The target is an RNA polymerase sigma-70 region 4 domain-containing protein from unclassified Bacillota.

Target sequence: MEIKRAVELLRGLADGVDPMTGRPLPDESVYNRPEIIRALHCVLRALQERADGAAATNAGRSWSAEEEARLLQEYGAGLTTETIARRHGRSIGAIETRLSELGQRDQIQFSMR

Starting nanobody, numbered sequentially along the chain: QVQLVESGGGLVQAGGSLRLSCAASGSISRLVIMGWYRQAPGKQREVVATSASRGITYYADSVKGRFTISRDNDKNTVDLQMNNLKPEDTADYYCRARSVDPSPSLLSYWGQGTQVTVSS

Predicted structure:
């Protein structure tokens, strides 16, 4: 089975849909249990990060002050880290790590809102 | 949290049409499924049509080709256009929405229902 097809199937389950029929899963389905949903999202996030890393044109490049300012503006505007990662040509993991690093370095970012 | 308000039910002759509408309000996070269920007297509630993430739609076999679901993500509404109605479509129709909360789990919300009666 191709990885792209596997991701499509698992994403359907994570959203509460039978991926073979499109039908919403029954309420009592094991796939509606919170821990199972969290596991599906965990795996899907890891696979997306690997795919983004393979397609990332800026993977491993240092961060300029200009790129960091753009990152902070996008995050403050409510863009998802997935969307930000695509815009920057970096993995979701790289975006999340950089946001964490910038949050620790600049404690006043919270109060400037 | 999320409140669902349905409208558009009523009495219609066989062969006629109705349009149901459902609007979601409140703490609207990521709504991954919106759709319509129905329950006829003496029967179990069944799915009629749903609109899920990434354009995935589902129709029960009994309504394919006659019913069309449409969703407006800007207004958080889901509509059900019901054409060529039959007496067996008589039921209470319920809007349902499901969302992913920040600690990924599915939350489910139901409307109060709207009655559709199709006379022969």
């Amino acid at each position: 089975m191709e990885i792209k097809r596997a991701v499509e199937l698992l994403r359907g389950l994570a959203d509460g849909v039978d991926p073979m029929t499109g039908r919403p899963l029954p309420d009592e389905s094991v796939y509606n249990r919170p821990e199972i949903i969290r596991a599906l999202h965990c795996v899907l996030r890891a696979l997306q990060e690997r795919a983004d890393g393979a397609a990332a044109t800026n993977a491993g490049r240092s961060w300029s002050a200009e790129e960091e300012a753009r990152l902070l503006q996008e995050y403050g505007a409510g863009l998802t880290t997935e969307t930000i990662a695509r815009r920057h040509g970096r993995s979701i993991g790289a975006i999340e790590t950089r946001l964490s690093e910038l949050g620790q370095r600049d404690q006043i970012q919270f109060s400037m809102r | 949290q999320v409140q669902l308000v349905e409208s558009g039910g009523g009495l219609v002759q066989a062969g006629g049409s109705l349009r149901l509408s459902c609007a979601a309000s409140g703490s609207i996070s990521r709504l991954v499924i919106m759709g319509w269920y129905r329950q006829a007297p003496g029967k179990q509630r069944e799915v009629v049509a749903t609109s899920a993430s990434r354009g995935i739609t589902y129709y029960a076999d009994s309504v394919k080709g006659r019913f069309t679901i449409s969703r407006d993500n800007d207004k958080n509404t889901v509509d059900l256009q019901m054409n060529n109605l039959k007496p067996e479509d008589t039921a209470d129709y319920y809007c349902r929405a499901r969302s992913v909360d920040p600690s990924p789990s599915l939350l489910s919300y139901w409307g109060q229902g709207t009655q559709v009666t199709v006379s022969s």

Every structure and outcome here reflects how a prediction model sees the interface, not a laboratory measurement.

The first variant combines Ser53→Asn and Tyr58→Gln in the binder's CDR2. Ser53 grazes target Asp15, while Tyr58 lies against the target loop formed by Gly22, Arg23 and Pro24. By the model, this variant is far less likely to bind, and the starting nanobody remains the working design. No reliable pose emerges, and the effects of the two replacements cannot be separated.

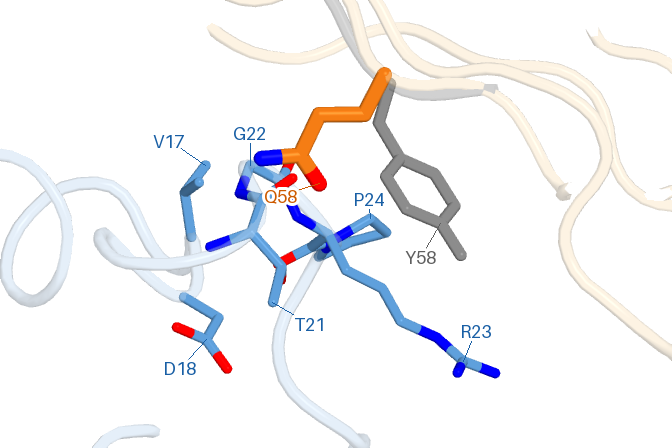
Tyr58→Gln, overlaid on the earlier pose, with the old side chain gray, the new one orange, and target Val17, Asp18 and Thr21 to Pro24 blue. In every panel, a dashed line is a polar contact in that particular model; the text goes by what most predictions agree on, which may be fewer bonds.

Arg30→Thr in CDR1 and Ser53→Arg in CDR2 replace residues that only brush target Thr80 and Asp15, respectively. The pair is predicted to be harmful. Binder Arg53 forms a salt bridge with target Asp15, and binder Ile33, Tyr58 and Arg98 gain contacts with target Asp15, Arg23 and Asp27, respectively. These apparent gains do not explain the decline.

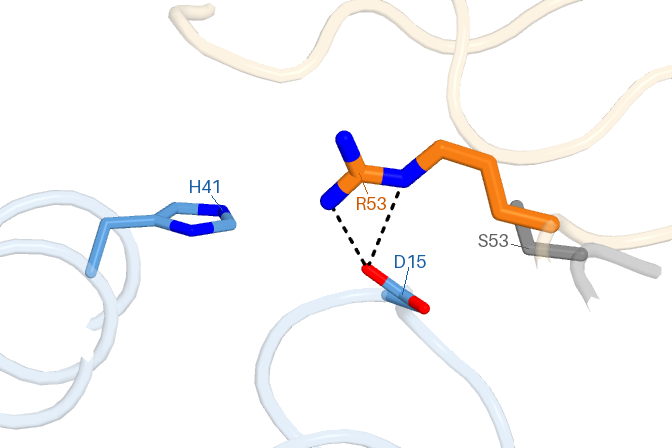
Ser53→Arg, shown with target Asp15 and His41.

Arg54→Glu reverses the charge of a CDR2 residue that rests against target Arg11 and forms a salt bridge with Asp15 on the same helix. The variant is expected to be a weaker binder. Glu54 still meets Arg11, but the bridge is gone and the pose shifts, taking binder Ile33 off target Val17. Repulsion from Asp15 may outweigh the new hydrogen bonds made by binder Ser53 and Tyr58.

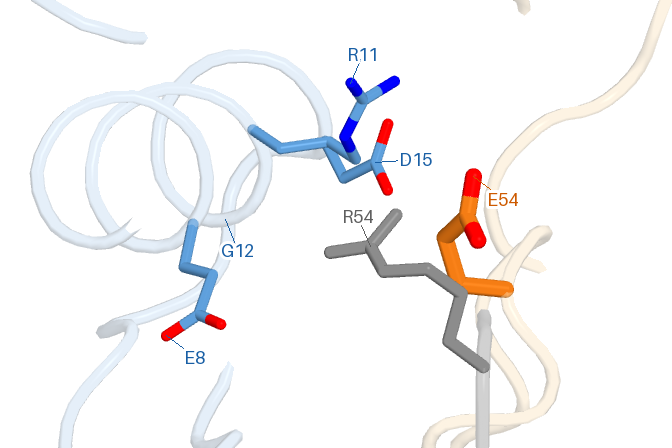
Arg54→Glu beside target Glu8, Arg11, Gly12 and Asp15.

Tyr58→Ile substitutes a branched aliphatic side chain for the ring covering target Gly22, Arg23 and Pro24. It is predicted to destabilize the complex severely. The model cannot place the binder with confidence, which suggests that hydrophobicity alone is insufficient here. A flat ring probably fits better against the backbone exposed at a glycine.

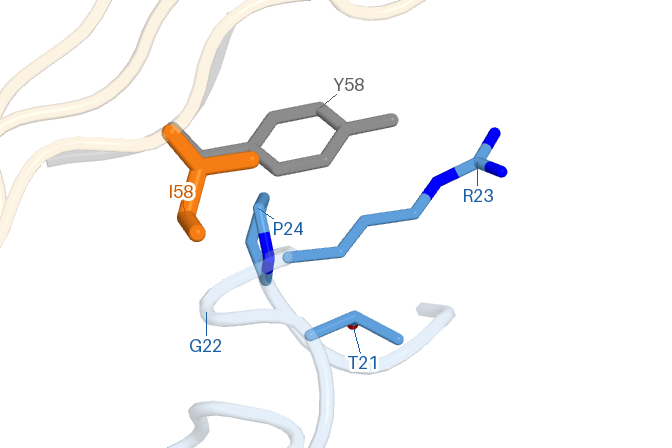
Tyr58→Ile, overlaid on the earlier pose, with target Thr21 to Pro24.

In CDR3, Arg96→Tyr and Pro104→Thr alter a residue that pairs with target Asp27 and another that rests on target His41. The model considers this variant less likely to bind. Tyr96 only skims Asp27, and Thr104 hardly reaches target Arg38. Binder Arg98 takes over the salt bridge to Asp27 but gives up its hydrogen bond to target Asn32. Either replacement could be responsible.

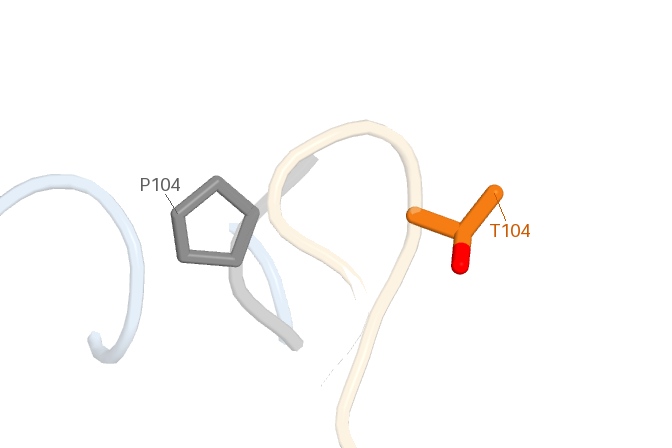
Pro104→Thr, with the old binder overlaid on the new pose and no target residue near enough to draw.

Ile56→Leu and Tyr58→Asn change the CDR2 residues that share target Gly22, with the tyrosine also covering Arg23 and Pro24. The result is expected to be a much weaker binder. It has no dependable pose. Given the isoleucine variant at position 58, losing the ring may be cause enough, and the effect of Leu56 remains unknown.

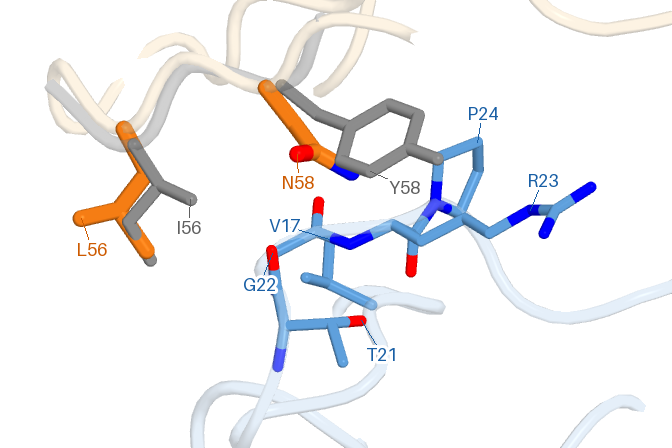
Tyr58→Asn and Ile56→Leu on the earlier pose, with target Val17 and Thr21 to Pro24.

Tyr58→Asn, at the same target loop, is next paired with Ser105→Arg in CDR3, where the serine lightly touches target Pro34 and Ile37. This combination is predicted to be very harmful. Again the model settles on no clear arrangement. The replacement at position 58 is the likelier cause, although a cost from Arg105 cannot be excluded.

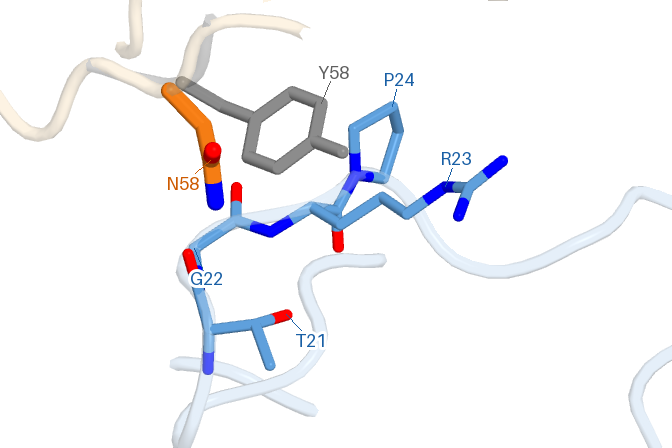
Tyr58→Asn on the earlier pose, beside target Thr21 to Pro24.

Arg54→Tyr puts a neutral ring in place of the arginine that contacts target Arg11 and Asp15. By the model, binding becomes far less likely. No trustworthy pose is available to inspect. Since both glutamate and tyrosine fare poorly, this position seems to suit a flexible, positive side chain near the target's aspartate.

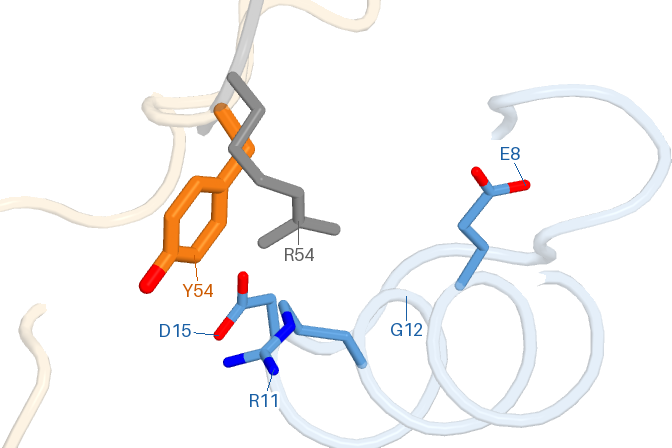
Arg54→Tyr on the earlier pose, with target Glu8, Arg11, Gly12 and Asp15.

Arg98→Tyr replaces the CDR3 arginine that hydrogen bonds to target Asn32. The variant is expected to be a stronger binder and becomes the working design. Tyr98 lies against target Pro24, as binder Ile33 now does, while binder Val47 and Tyr58 leave that proline. Binder Arg30 also gains a salt bridge with target Asp15. Aromatic rings pair well with proline, which may account for the gain together with the surrounding rearrangement.

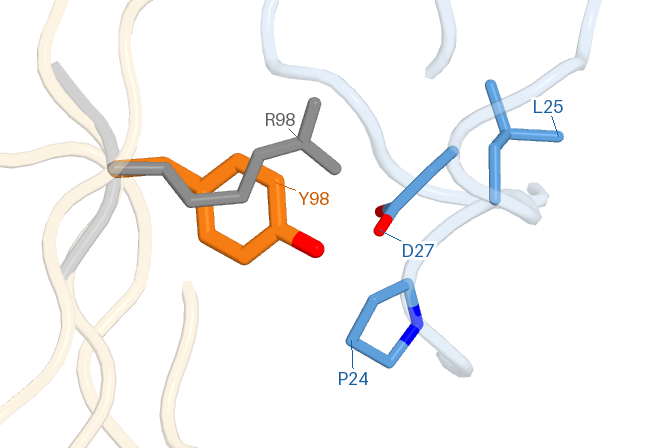
Arg98→Tyr, with the old binder overlaid on the new pose, beside target Pro24, Leu25 and Asp27.

Tyr98→Phe removes only the hydroxyl from the ring now resting on target Pro24. The replacement is predicted to destabilize the complex. Phe98 holds no consistent contact and the pose shifts, although binder Val100 comes against target His41. Aromatic character alone appears insufficient, and the polar group may help position the ring.

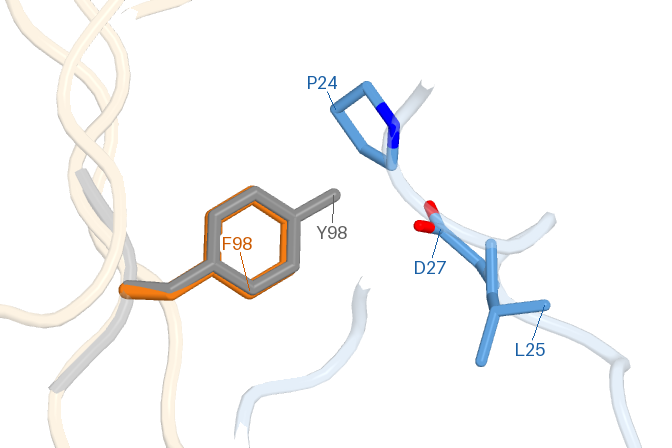
Tyr98→Phe, shown with target Pro24, Leu25 and Asp27.

Ser29→Gln changes a CDR1 residue with no regular target partner, and Arg96→Asn changes the partner of target Asp27. Together they are expected to give a much weaker binder. The model finds no convincing pose. Loss of the salt bridge is a plausible cause that also fits the Tyr96 variant, but neither variant isolates position 96.

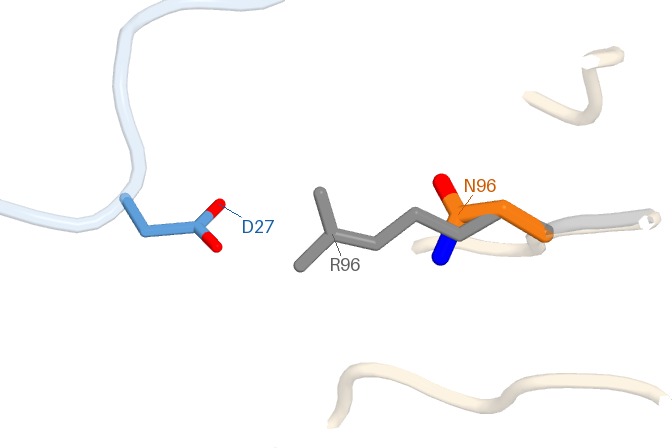
Arg96→Asn on the earlier pose, near target Asp27.

Ser53→Phe introduces a large ring where the serine just reaches target Asp15. It is predicted to be strongly harmful. Phe53 contacts target Thr80 and binder Val100 meets target His41, but binder Arg30, Ile33 and Ile56 lose their contacts with target Asp15, Pro24 and Gly22, respectively. The added bulk seems to disturb the existing fit.

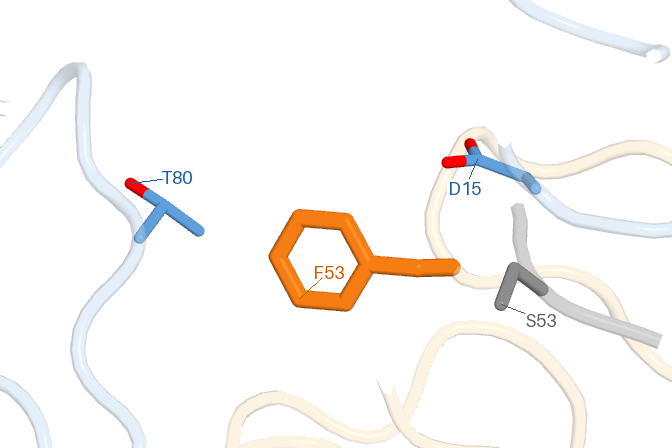
Ser53→Phe with target Asp15 and Thr80.

Tyr58→Asn now appears alone, in a working design whose Tyr58 covers target Gly22 and Arg23. The model judges the variant far less likely to bind. No reliable pose results, so asparagine needs no accompanying replacement to disrupt the predicted complex. A short amide presumably cannot supply the ring's broad surface.

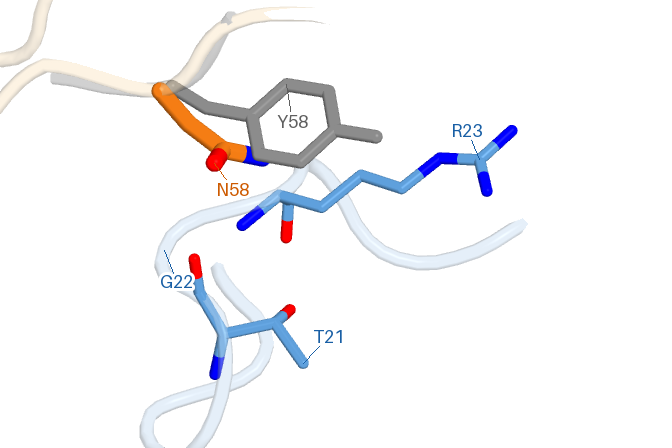
Tyr58→Asn on the earlier pose, with target Thr21, Gly22 and Arg23.

Tyr98→Asp and Ser105→Ala replace the ring on target Pro24 and a serine that grazes target Ile37. They are predicted to destabilize the complex greatly. The binder's placement becomes uncertain. Aspartate both removes the ring and brings negative charge near target Asp27, making it the more probable cause, though the alanine is not assessed separately.

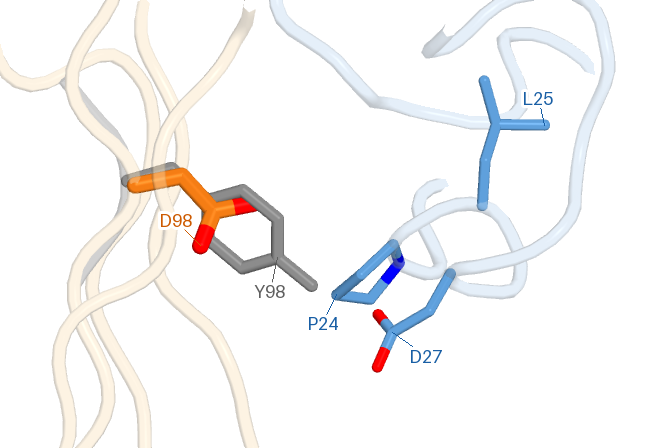
Tyr98→Asp on the earlier pose, beside target Pro24, Leu25 and Asp27.

Val32→Lys places a positive charge at the CDR1 position that sits against target Asp15. This variant is expected to be a far weaker binder. Although lysine could in principle pair with aspartate, no credible pose appears. The site may need the compact shape of valine more than it needs a complementary charge.

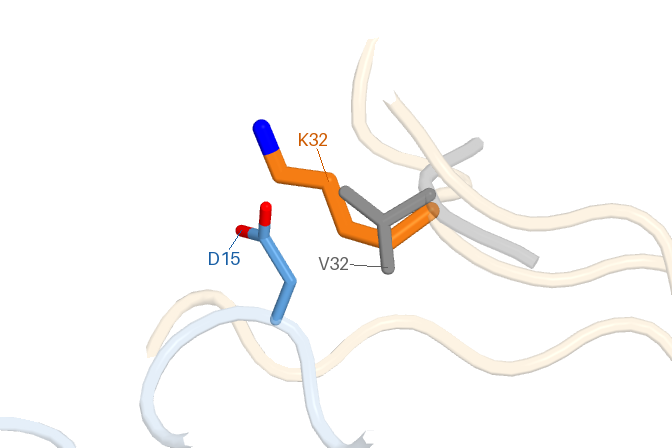
Val32→Lys next to target Asp15.

Tyr98→His and Val100→Ile come together in CDR3, where the tyrosine contacts target Pro24 and the valine only brushes target Ala14, Asp15 and His41. The pair is predicted to be helpful, and both replacements enter the working design. Ile100 sits against His41 and binder Leu106 gains contact with target Asn32, whereas His98 has no persistent partner. The larger aliphatic side chain may improve the fit at the target helix, but this variant cannot assign the benefit to either replacement.

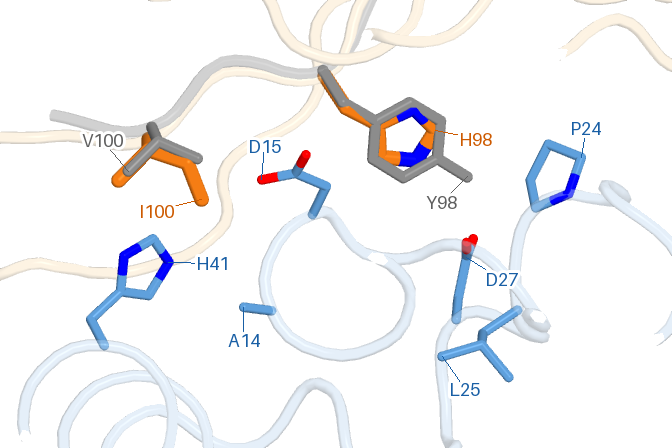
Val100→Ile and Tyr98→His with target Ala14, Asp15, Pro24, Leu25, Asp27 and His41.

Ser105→Asn lengthens a residue at the fringe of target Pro34, Ile37 and Arg38. It is predicted to be harmless but offers no clear advantage, so the working design keeps serine. Asn105 hydrogen bonds to Arg38, a gain that may merely replace bonds both groups would otherwise make with water.

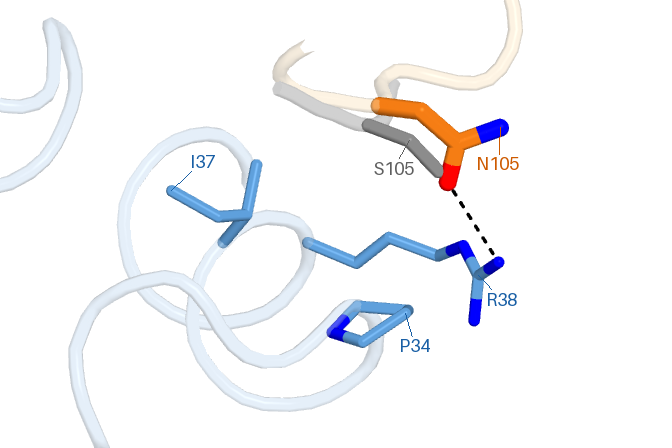
Ser105→Asn beside target Pro34, Ile37 and Arg38.

Ile100→Val shortens the residue on target His41, while Ser105→Glu adds charge where serine lightly meets target Pro34, Ile37 and Arg38. By the model, the variant is about as likely to bind as the working design, and it is not carried forward. Val100 still contacts His41, and Glu105 lies against Pro34 and forms a salt bridge with Arg38. The replacements may each matter little, or their effects may cancel, so the need for isoleucine at position 100 remains unsettled.

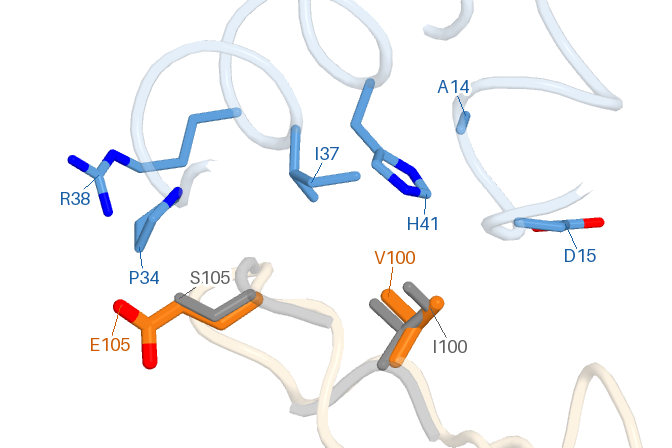
Ile100→Val and Ser105→Glu with target Ala14, Asp15, Pro34, Ile37, Arg38 and His41.

The best design overall carries Arg98→His, reached by way of tyrosine, and Val100→Ile: QVQLVESGGGLVQAGGSLRLSCAASGSISRLVIMGWYRQAPGKQREVVATSASRGITYYADSVKGRFTISRDNDKNTVDLQMNNLKPEDTADYYCRAHSIDPSPSLLSYWGQGTQVTVSS

It is expected to be a much stronger binder than the starting nanobody, although the model is only moderately confident in its interface.

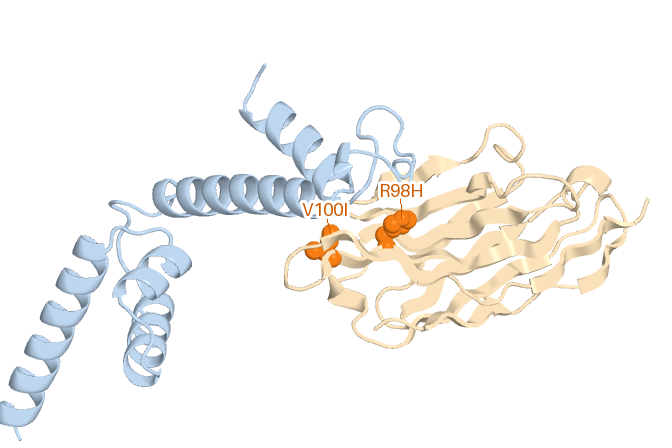
The whole final complex, with the target pale blue, the binder pale orange, and side chains that differ from the start as orange spheres.

Against this target, the predictions favor a binder that covers the loop from Gly16 to Pro24 with closely fitting, uncharged side chains. The best supported preference is for binder Tyr58 against target Gly22 and Arg23, where neither an aliphatic residue nor a short amide substitutes. Binder Ile33, Val47, Thr50 and Ile56 complete this surface. Beside target Arg11 and Asp15, the model prefers a compact Val32, a small Ser53 and a long, positive Arg54, although that arginine retains only its Arg11 contact in the final complex. Binder Arg96 supplies the salt bridge to target Asp27 and appears worth keeping.

Elsewhere in CDR3, the predictions favor a ring with a polar group at position 98, either tyrosine or histidine, the latter seen only alongside other replacements. Nonpolar Ile100, Pro104 and Leu106 cover the helical target surface from Asn32 to His41. Binder position 105 accepts asparagine, or glutamate together with Val100, without clear benefit. The predictions argue against losing the ring at 58, adding bulk at 53, placing lysine at 32, and putting acidic residues near target Asp15 or, less certainly, Asp27. They give little reason to value an added hydrogen bond or salt bridge above the fit already in place.